Student: The most distinctive residue at this site looks to be a loop phenylalanine, lying near a second phenylalanine and a helix with a proline in it. The target is a MarR family transcriptional regulator from Bacillota, possibly just one domain, and the binder is a nanobody.

The target sequence: MFTIEEFLRISNQMRDYYTKKIKDSFQEFNFSPNEISILIILKNNSTITTSTELKVVLGVSKTLISRSVDSLEKKGLIRICIDGKDTRIHHLRLTDRCQPVLKIIDEEIGKINRTLFYDVSVEEMKSLKQTMNKLQKRVEEGK

The starting nanobody: DVQLQASGGGSVQAGGSLRLSCVASQNFNDDIEMGWYRQVPGSQRERVALIYKDGSFYAGSVEGRFTISRDNAKNSIYLQMNNLKPEDSAVYYCRASSEIDYWGQGTQVTVSS

Computed backbone of the complex, before any changes:
């Protein structure tokens, strides 16, 4: 019988696989995996713009988010914009300097996904997404 | 098919400058990423500089010293390399990336102490 411990073990193995591939793919650019994840989230999610939102999505400490944001800003890949109505809210925006980096990120993630899921059908992917959504909802209900 | 011709390499003293050129045999649209890569014998090619649409980005080891530029009218990209170091010695390749990769033949850069 498939157990929660087995699921977590496999998930950790998959995370290690992605982390190593991402790290190796961006060595020349001196990115951490968290920096790459932030860029991807900002590109793909127009409604996620703050460090607090990034902390929730990534599930990492506020300190690690803050360090990654500072590093990305120093690299010129994001800028911080003050909200027009509430000056306590800081929005993160991708810069034009990101364009070639984001294109490489898309290409490398695409390669990783093709390698990892090469014999997984569209229907299997839909079933997996539905299963994961049900589990996530159960976890959120139980707090 | 598309051919990329890289040129402008040579030998310089440390602290010197070189400008590399890469000419494509036909027009690419603006949706093509182009860039410069380099390789020393026994190592994998590494990314040096990338240009895509209005953005450019550099490897950390060359940031502030190298500048990539594009001239769409001449189907060319350039790499201005300033304050060269012995570590920059390598064969430099240009790349154009679309559905498939196009590579130039390479041009040797040698930086002596």
């Amino acid at each position: 019988m498939f157990t929660i411990e087995e699921f977590l073990r496999i998930s950790n193995q998959m995370r290690d696989y992605y982390t190593k591939k991402i790290k190796d793919s961006f060595q020349e650019f001196n990115f951490s995996p968290n920096e790459i994840s932030i860029l991807i989230i900002l590109k793909n999610n127009s409604t996620i713009t703050t460090s607090t939102e990034l902390k929730v999505v990534l599930g990492v400490s506020k300190t690690l988010i803050s360090r990654s944001v500072d590093s990305l800003e120093k690299k010129g890949l994001i800028r911080i914009c003050i909200d027009g109505k509430d000056t306590r809210i800081h929005h993160l925006r991708l810069t034009d300097r990101c364009q070639p980096v984001l294109k490489i990120i898309d290409e490398e993630i695409g390669k990783i996904n093709r390698t990892l899921f090469y014999d997984v059908s569209v229907e299997e992917m839909k079933s997996l997404k539905q299963t994961m959504n049900k589990l996530q909802k159960r976890v959120e209900e139980g707090k | 098919d598309v051919q990329l011709q890289a040129s402008g390499g040579g030998s310089v003293q440390a602290g010197g400058s070189l400008r590399l050129s890469c000419v494509a045999s036909q027009n690419f649209n603006d949706d093509i990423e182009m860039g410069w890569y380099r390789q020393v014998p026994g190592s994998q090619r590494e990314r040096v500089a990338l240009i895509y649409k209005d953005g450019s980005f550099y490897a950390g080891s060359v940031e502030g010293r190298f500048t990539i530029s594009r001239d769409n009218a001449k189907n060319s990209i350039y790499l201005q390399m300033n304050n060269l170091k012995p570590e920059d010695s390598a064969v430099y390749y240009c790349r154009a990336s679309s559905e498939i990769d196009y590579w130039g033949q390479g041009t040797q850069v040698t930086v002596s102490s």

How do they meet?

Tutor: Every structure and outcome here is a computed prediction, with no laboratory measurement behind it. Numbering runs sequentially along each chain, without an antibody scheme.

Your phenylalanine is the target's Phe29, which the binder's Arg47, Leu50 and Phe57 all touch. Next door, target Glu28 forms a salt bridge with Arg47 and a backbone hydrogen bond with binder Gly60. The binder's Tyr52 and Glu33 lie against the helix carrying target Pro100 and Lys103.

Student: What happens with aspartate 31 to glutamate in CDR1, plus serine 56 to threonine and phenylalanine 57 to leucine in CDR2?

Tutor: That variant underperforms the start in silico and has no reliable pose. Originally, binder Asp31 and Ser56 only graze the target, while Phe57 sits among the target's Phe29, Phe31, Leu77, Arg97 and Val101. We cannot tell which change is responsible. The start remains our reference, the best design so far.

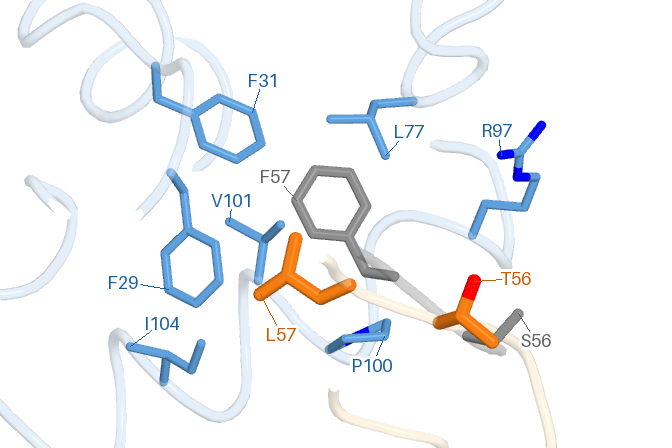
Phenylalanine 57 to leucine and serine 56 to threonine near target Phe29, Phe31 and Pro100, with old side chains gray, new ones orange and target residues blue. The close-ups each come from a single predicted structure, whose polar contacts are dashed; a bond that most other predictions lack is treated as absent in the text.

Student: And phenylalanine 57 to leucine with aspartate 54 to lysine in CDR2 and isoleucine 100 to serine in CDR3?

Tutor: Predicted affinity increases, and this becomes the reference. Lys54 keeps the backbone hydrogen bond to target Gln99 and adds a salt bridge to Asp96, a sensible pairing of opposite charges. Leu57 stays against the target's Phe29, Phe31 and Val101, trading Leu77 and Arg97 for Pro100, so its surroundings are hydrophobic. Binder residue 100 makes no lasting contact in either form, and some packing by Glu33, Leu50 and Tyr52 is lost. The credit belongs to the combination.

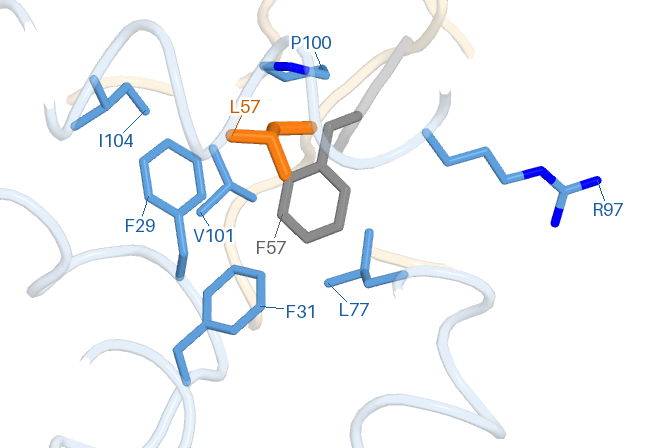
Phenylalanine 57 to leucine among target Phe29, Phe31, Pro100 and Val101.

Student: What about lysine 53 to glycine, glycine 55 to glutamate and leucine 57 to alanine, all in CDR2?

Tutor: Together they are predicted to destabilize the complex greatly, leaving no trustworthy placement. In the reference, Lys53 has no stable contact and Gly55 just brushes target Pro100. Alanine may be too small for the patch Leu57 covers, but moving a glycine within the loop could also alter its shape.

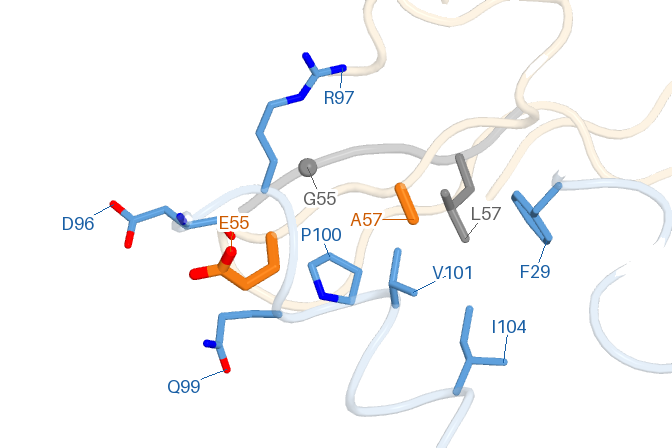
Leucine 57 to alanine and glycine 55 to glutamate near target Phe29, Pro100 and Val101.

Student: How does alanine 59 to leucine fare alone, at the end of CDR2?

Tutor: Predicted affinity decreases sharply. Ala59 rests against target Glu28, and with leucine the binder cannot be placed with confidence. Since neighboring Gly60 bonds to that glutamate backbone to backbone, there is probably little room for a larger side chain.

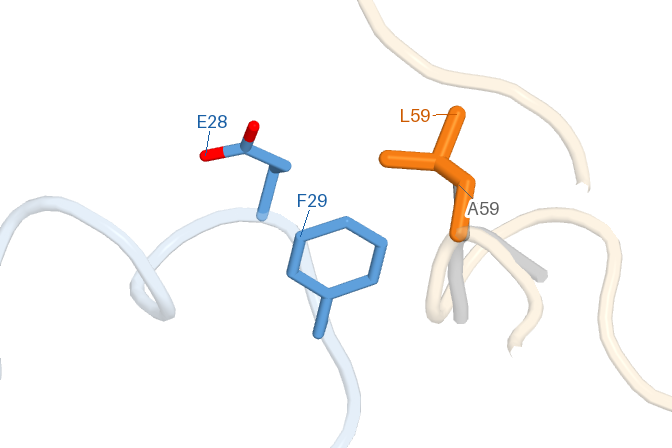
Alanine 59 to leucine beside target Glu28 and Phe29.

Student: And methionine 34 to valine, in CDR1?

Tutor: It outperforms the reference in silico and is carried forward. Neither side chain is in steady contact with the target. Elsewhere, binder Glu33 regains its packing on target Lys103, and Tyr52 and Lys53 settle against Gln99 while Lys54 loses its packing there. This position usually faces a nanobody's core, so valine may reposition the loops indirectly.

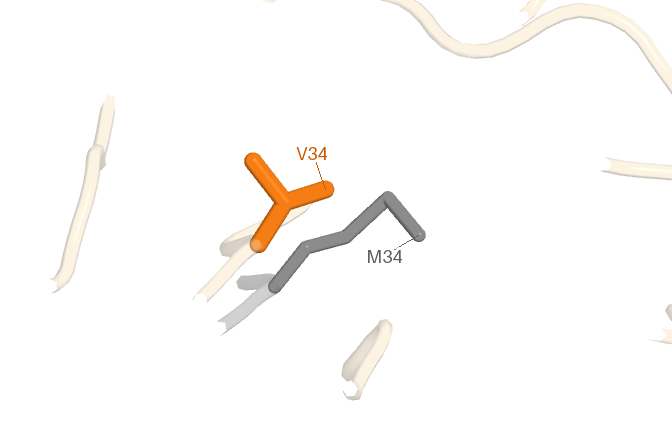
Methionine 34 to valine, with no target residue close enough to draw.

Student: What does tyrosine 52 to leucine do in CDR2?

Tutor: The variant underperforms badly in silico. Tyr52 lies across the target's Gln99, Pro100 and Lys103, whereas leucine yields no dependable pose. Flat rings stack well against proline and the carbon chain of lysine, and a branched side chain may be a poor substitute.

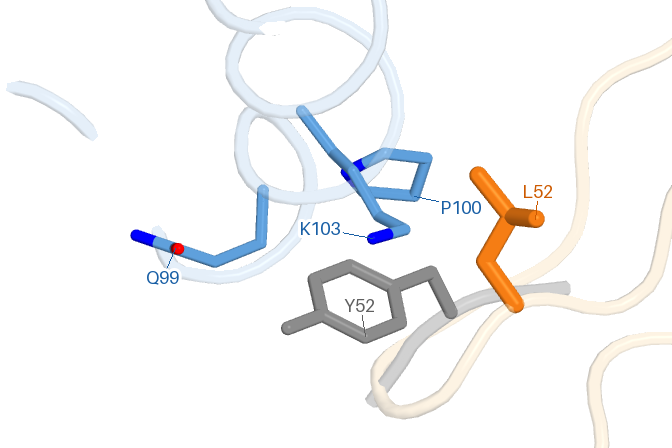
Tyrosine 52 to leucine next to target Gln99, Pro100 and Lys103.

Student: Then tyrosine 52 to serine?

Tutor: A large drop in predicted affinity follows, again without a settled pose. Serine has a hydroxyl, but it presumably cannot span the stretch of helix that tyrosine covers.

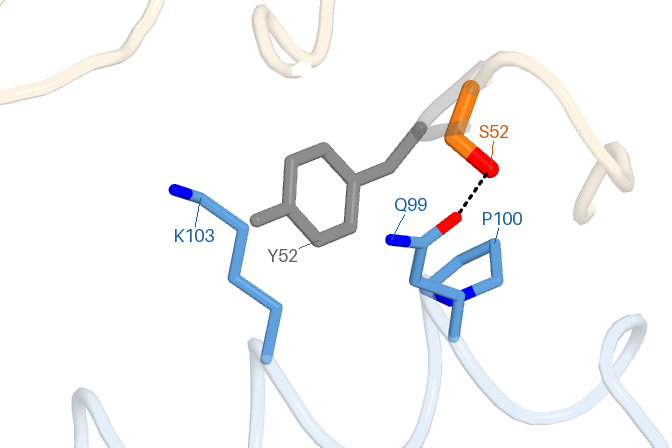
Tyrosine 52 to serine facing target Gln99, Pro100 and Lys103.

Student: And tyrosine 52 to asparagine?

Tutor: This is also predicted to destabilize the complex severely, and its placement is uncertain. An amide is flat and can form hydrogen bonds, but it offers far less packing surface, so polarity alone seems insufficient.

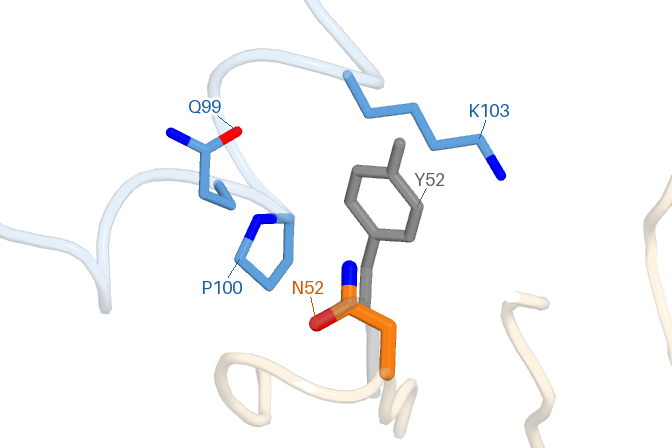
Tyrosine 52 to asparagine alongside target Gln99, Pro100 and Lys103.

Student: What comes of leucine 57 to tyrosine?

Tutor: In silico it underperforms by a wide margin. Tyr57 keeps leucine's partners and also reaches target Leu77, while binder Arg47 and Leu50 gain packing on the helix. However, Lys53 loses target Gln99 and Ala59 loses Glu28. The contacts do not clearly explain so large a fall. Phenylalanine fits here in the starting model, so the trouble may be a hydroxyl in hydrophobic surroundings.

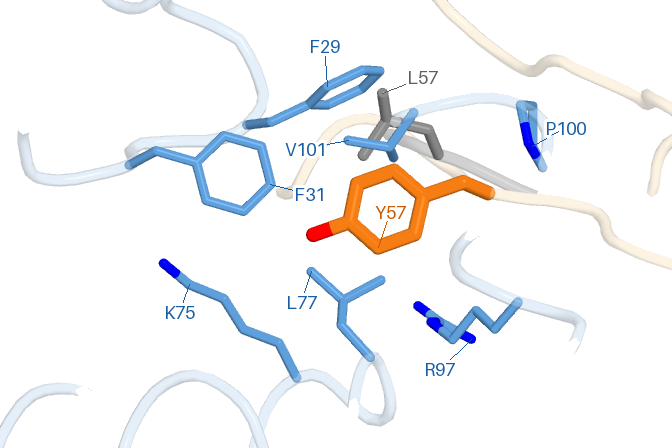
Leucine 57 to tyrosine among target Phe29, Phe31, Leu77, Pro100 and Val101.

Student: How about glutamate 33 to aspartate, in CDR1?

Tutor: Predicted affinity decreases steeply, and no convincing pose emerges. Glu33 leans on target Lys103, though it also lies near the like-charged Glu107. Aspartate keeps the charge but is one carbon shorter, which suggests that reach matters.

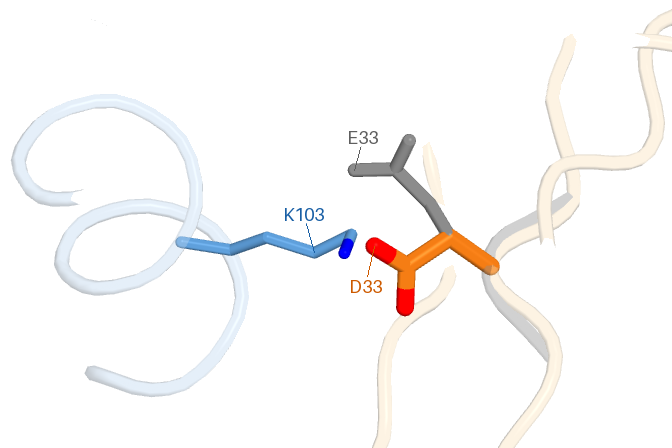
Glutamate 33 to aspartate near target Lys103, with the variant laid onto the earlier design's pose.

Student: And serine 56 to alanine, in CDR2?

Tutor: That change is predicted to stabilize the complex, giving us a new reference. Both residues only skim target Pro100, so the contacts do not account for the gain. Dropping the hydroxyl might suit this nonpolar edge or the loop's own shape.

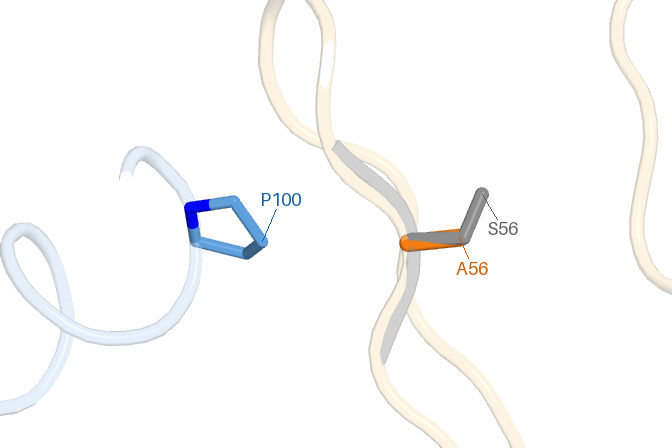
Serine 56 to alanine beside target Pro100.

Student: Suppose we combine lysine 53 to glycine, alanine 56 to phenylalanine and leucine 57 to arginine?

Tutor: The combination heavily underperforms in silico, with no credible pose. It removes the side chain that touches target Gln99, adds bulk beside Pro100, and puts a charge where Leu57 meets hydrophobic residues. The charge is a plausible cause, but these effects cannot be separated.

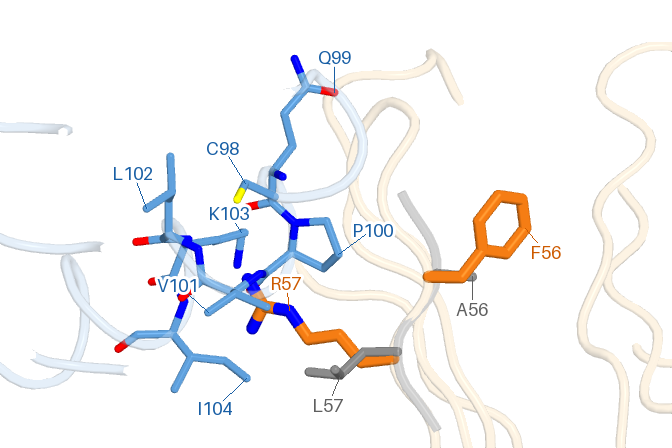
Leucine 57 to arginine and alanine 56 to phenylalanine near target Pro100 and Val101, with the variant laid onto the earlier design's pose.

Student: What about alanine 56 to arginine by itself?

Tutor: Predicted affinity is essentially unchanged, so the reference keeps alanine. Arginine likewise only grazes target Pro100. Its long, flexible side chain probably escapes toward solvent, neither helping nor hindering.

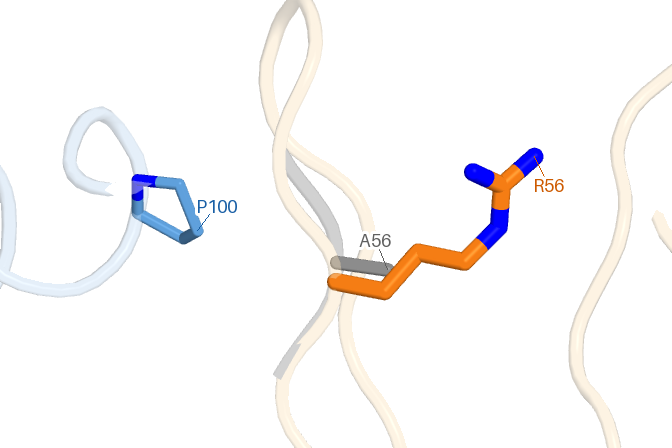
Alanine 56 to arginine next to target Pro100.

Student: And glutamate 33 to histidine?

Tutor: Here predicted affinity decreases. In the current reference, Glu33 both packs against target Lys103 and forms a salt bridge with it. Histidine keeps the packing and replaces the like-charge encounter with Glu107 by a hydrogen bond, but the salt bridge goes. That bridge seems to be worth more than the relief.

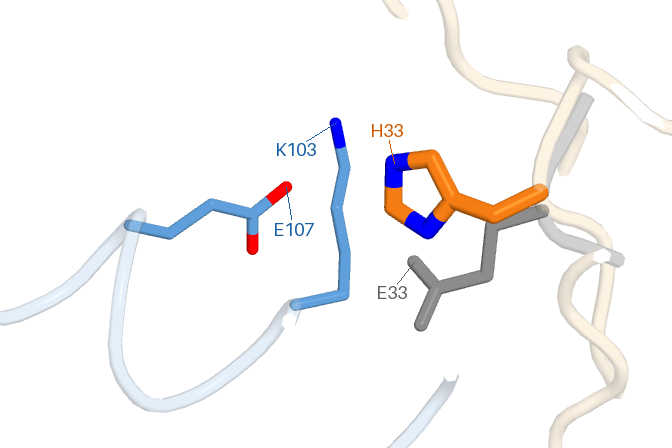
Glutamate 33 to histidine with target Lys103 and Glu107.

Student: What is the result of tyrosine 52 to leucine, leucine 57 to glutamate and tyrosine 58 to tryptophan, all in CDR2?

Tutor: They are predicted to destabilize the complex strongly, and the pose is unresolved. Leucine at 52 is already very costly alone, and glutamate would bring a charge to the hydrophobic patch. Tyr58 only brushes target Phe29, and we learn nothing separate about tryptophan there.

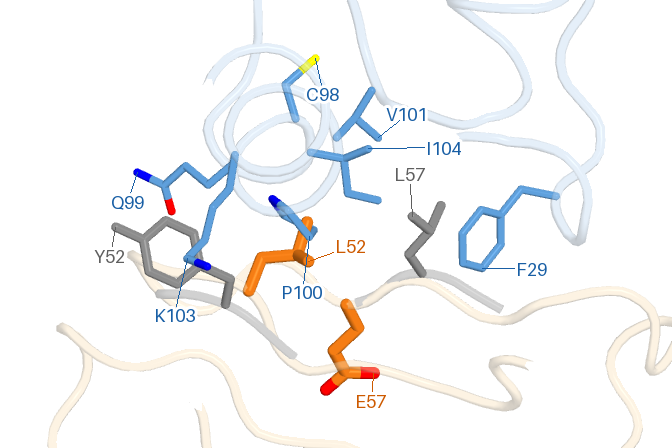
Leucine 57 to glutamate and tyrosine 52 to leucine near target Phe29, Pro100 and Lys103, with the variant laid onto the earlier design's pose.

Student: And tyrosine 52 to phenylalanine?

Tutor: It greatly underperforms in silico. The ring still lies on target Pro100 and Lys103 but loses Gln99. Binder Lys53 and Lys54 also lose their respective packing and backbone hydrogen bond with Gln99, and Leu57 slips off Pro100. The hydroxyl may help seat the whole loop, although no specific hydrogen bond from it is evident.

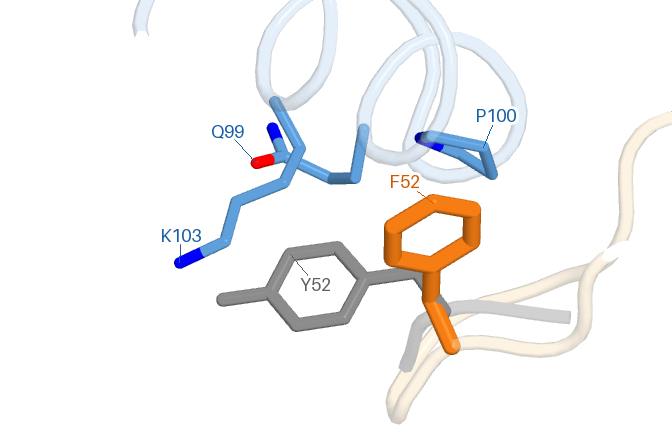
Tyrosine 52 to phenylalanine against target Gln99, Pro100 and Lys103.

Student: Which design is best overall?

Tutor: The one carrying methionine 34 to valine, aspartate 54 to lysine, serine 56 to alanine, phenylalanine 57 to leucine and isoleucine 100 to serine. It far outperforms the start in silico, with a confidently modelled interface.

Its sequence: DVQLQASGGGSVQAGGSLRLSCVASQNFNDDIEVGWYRQVPGSQRERVALIYKKGALYAGSVEGRFTISRDNAKNSIYLQMNNLKPEDSAVYYCRASSESDYWGQGTQVTVSS

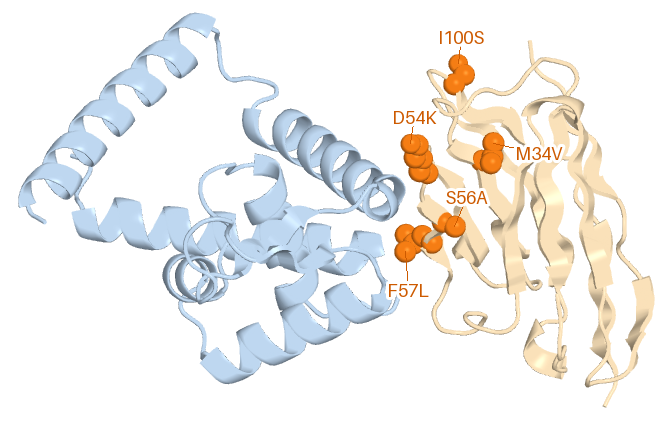
The final complex, with the target pale blue, the binder pale orange and side chains that differ from the start as orange spheres.

Student: So what does this target want from a binder?

Tutor: The predictions favor a hydrophobic side chain such as leucine at binder position 57, against the target's Phe29, Phe31, Pro100 and Val101. Along the helix they favor tyrosine at 52, ring and hydroxyl together, and glutamate at 33 to reach target Lys103. Lysine at 54 pairs with target Asp96, though its benefit is never isolated. At target Glu28, binder Arg47 and Gly60 supply a salt bridge and backbone bonds, with a small alanine at 59 beside them. Valine at 34 appears to help indirectly, and alanine or arginine suits the peripheral position 56.

They argue against replacing Tyr52, shortening or neutralizing Glu33, adding bulk at 59, or putting tyrosine at 57. Charged or very small residues at 57 also look unfavorable, but that evidence comes only from combined changes.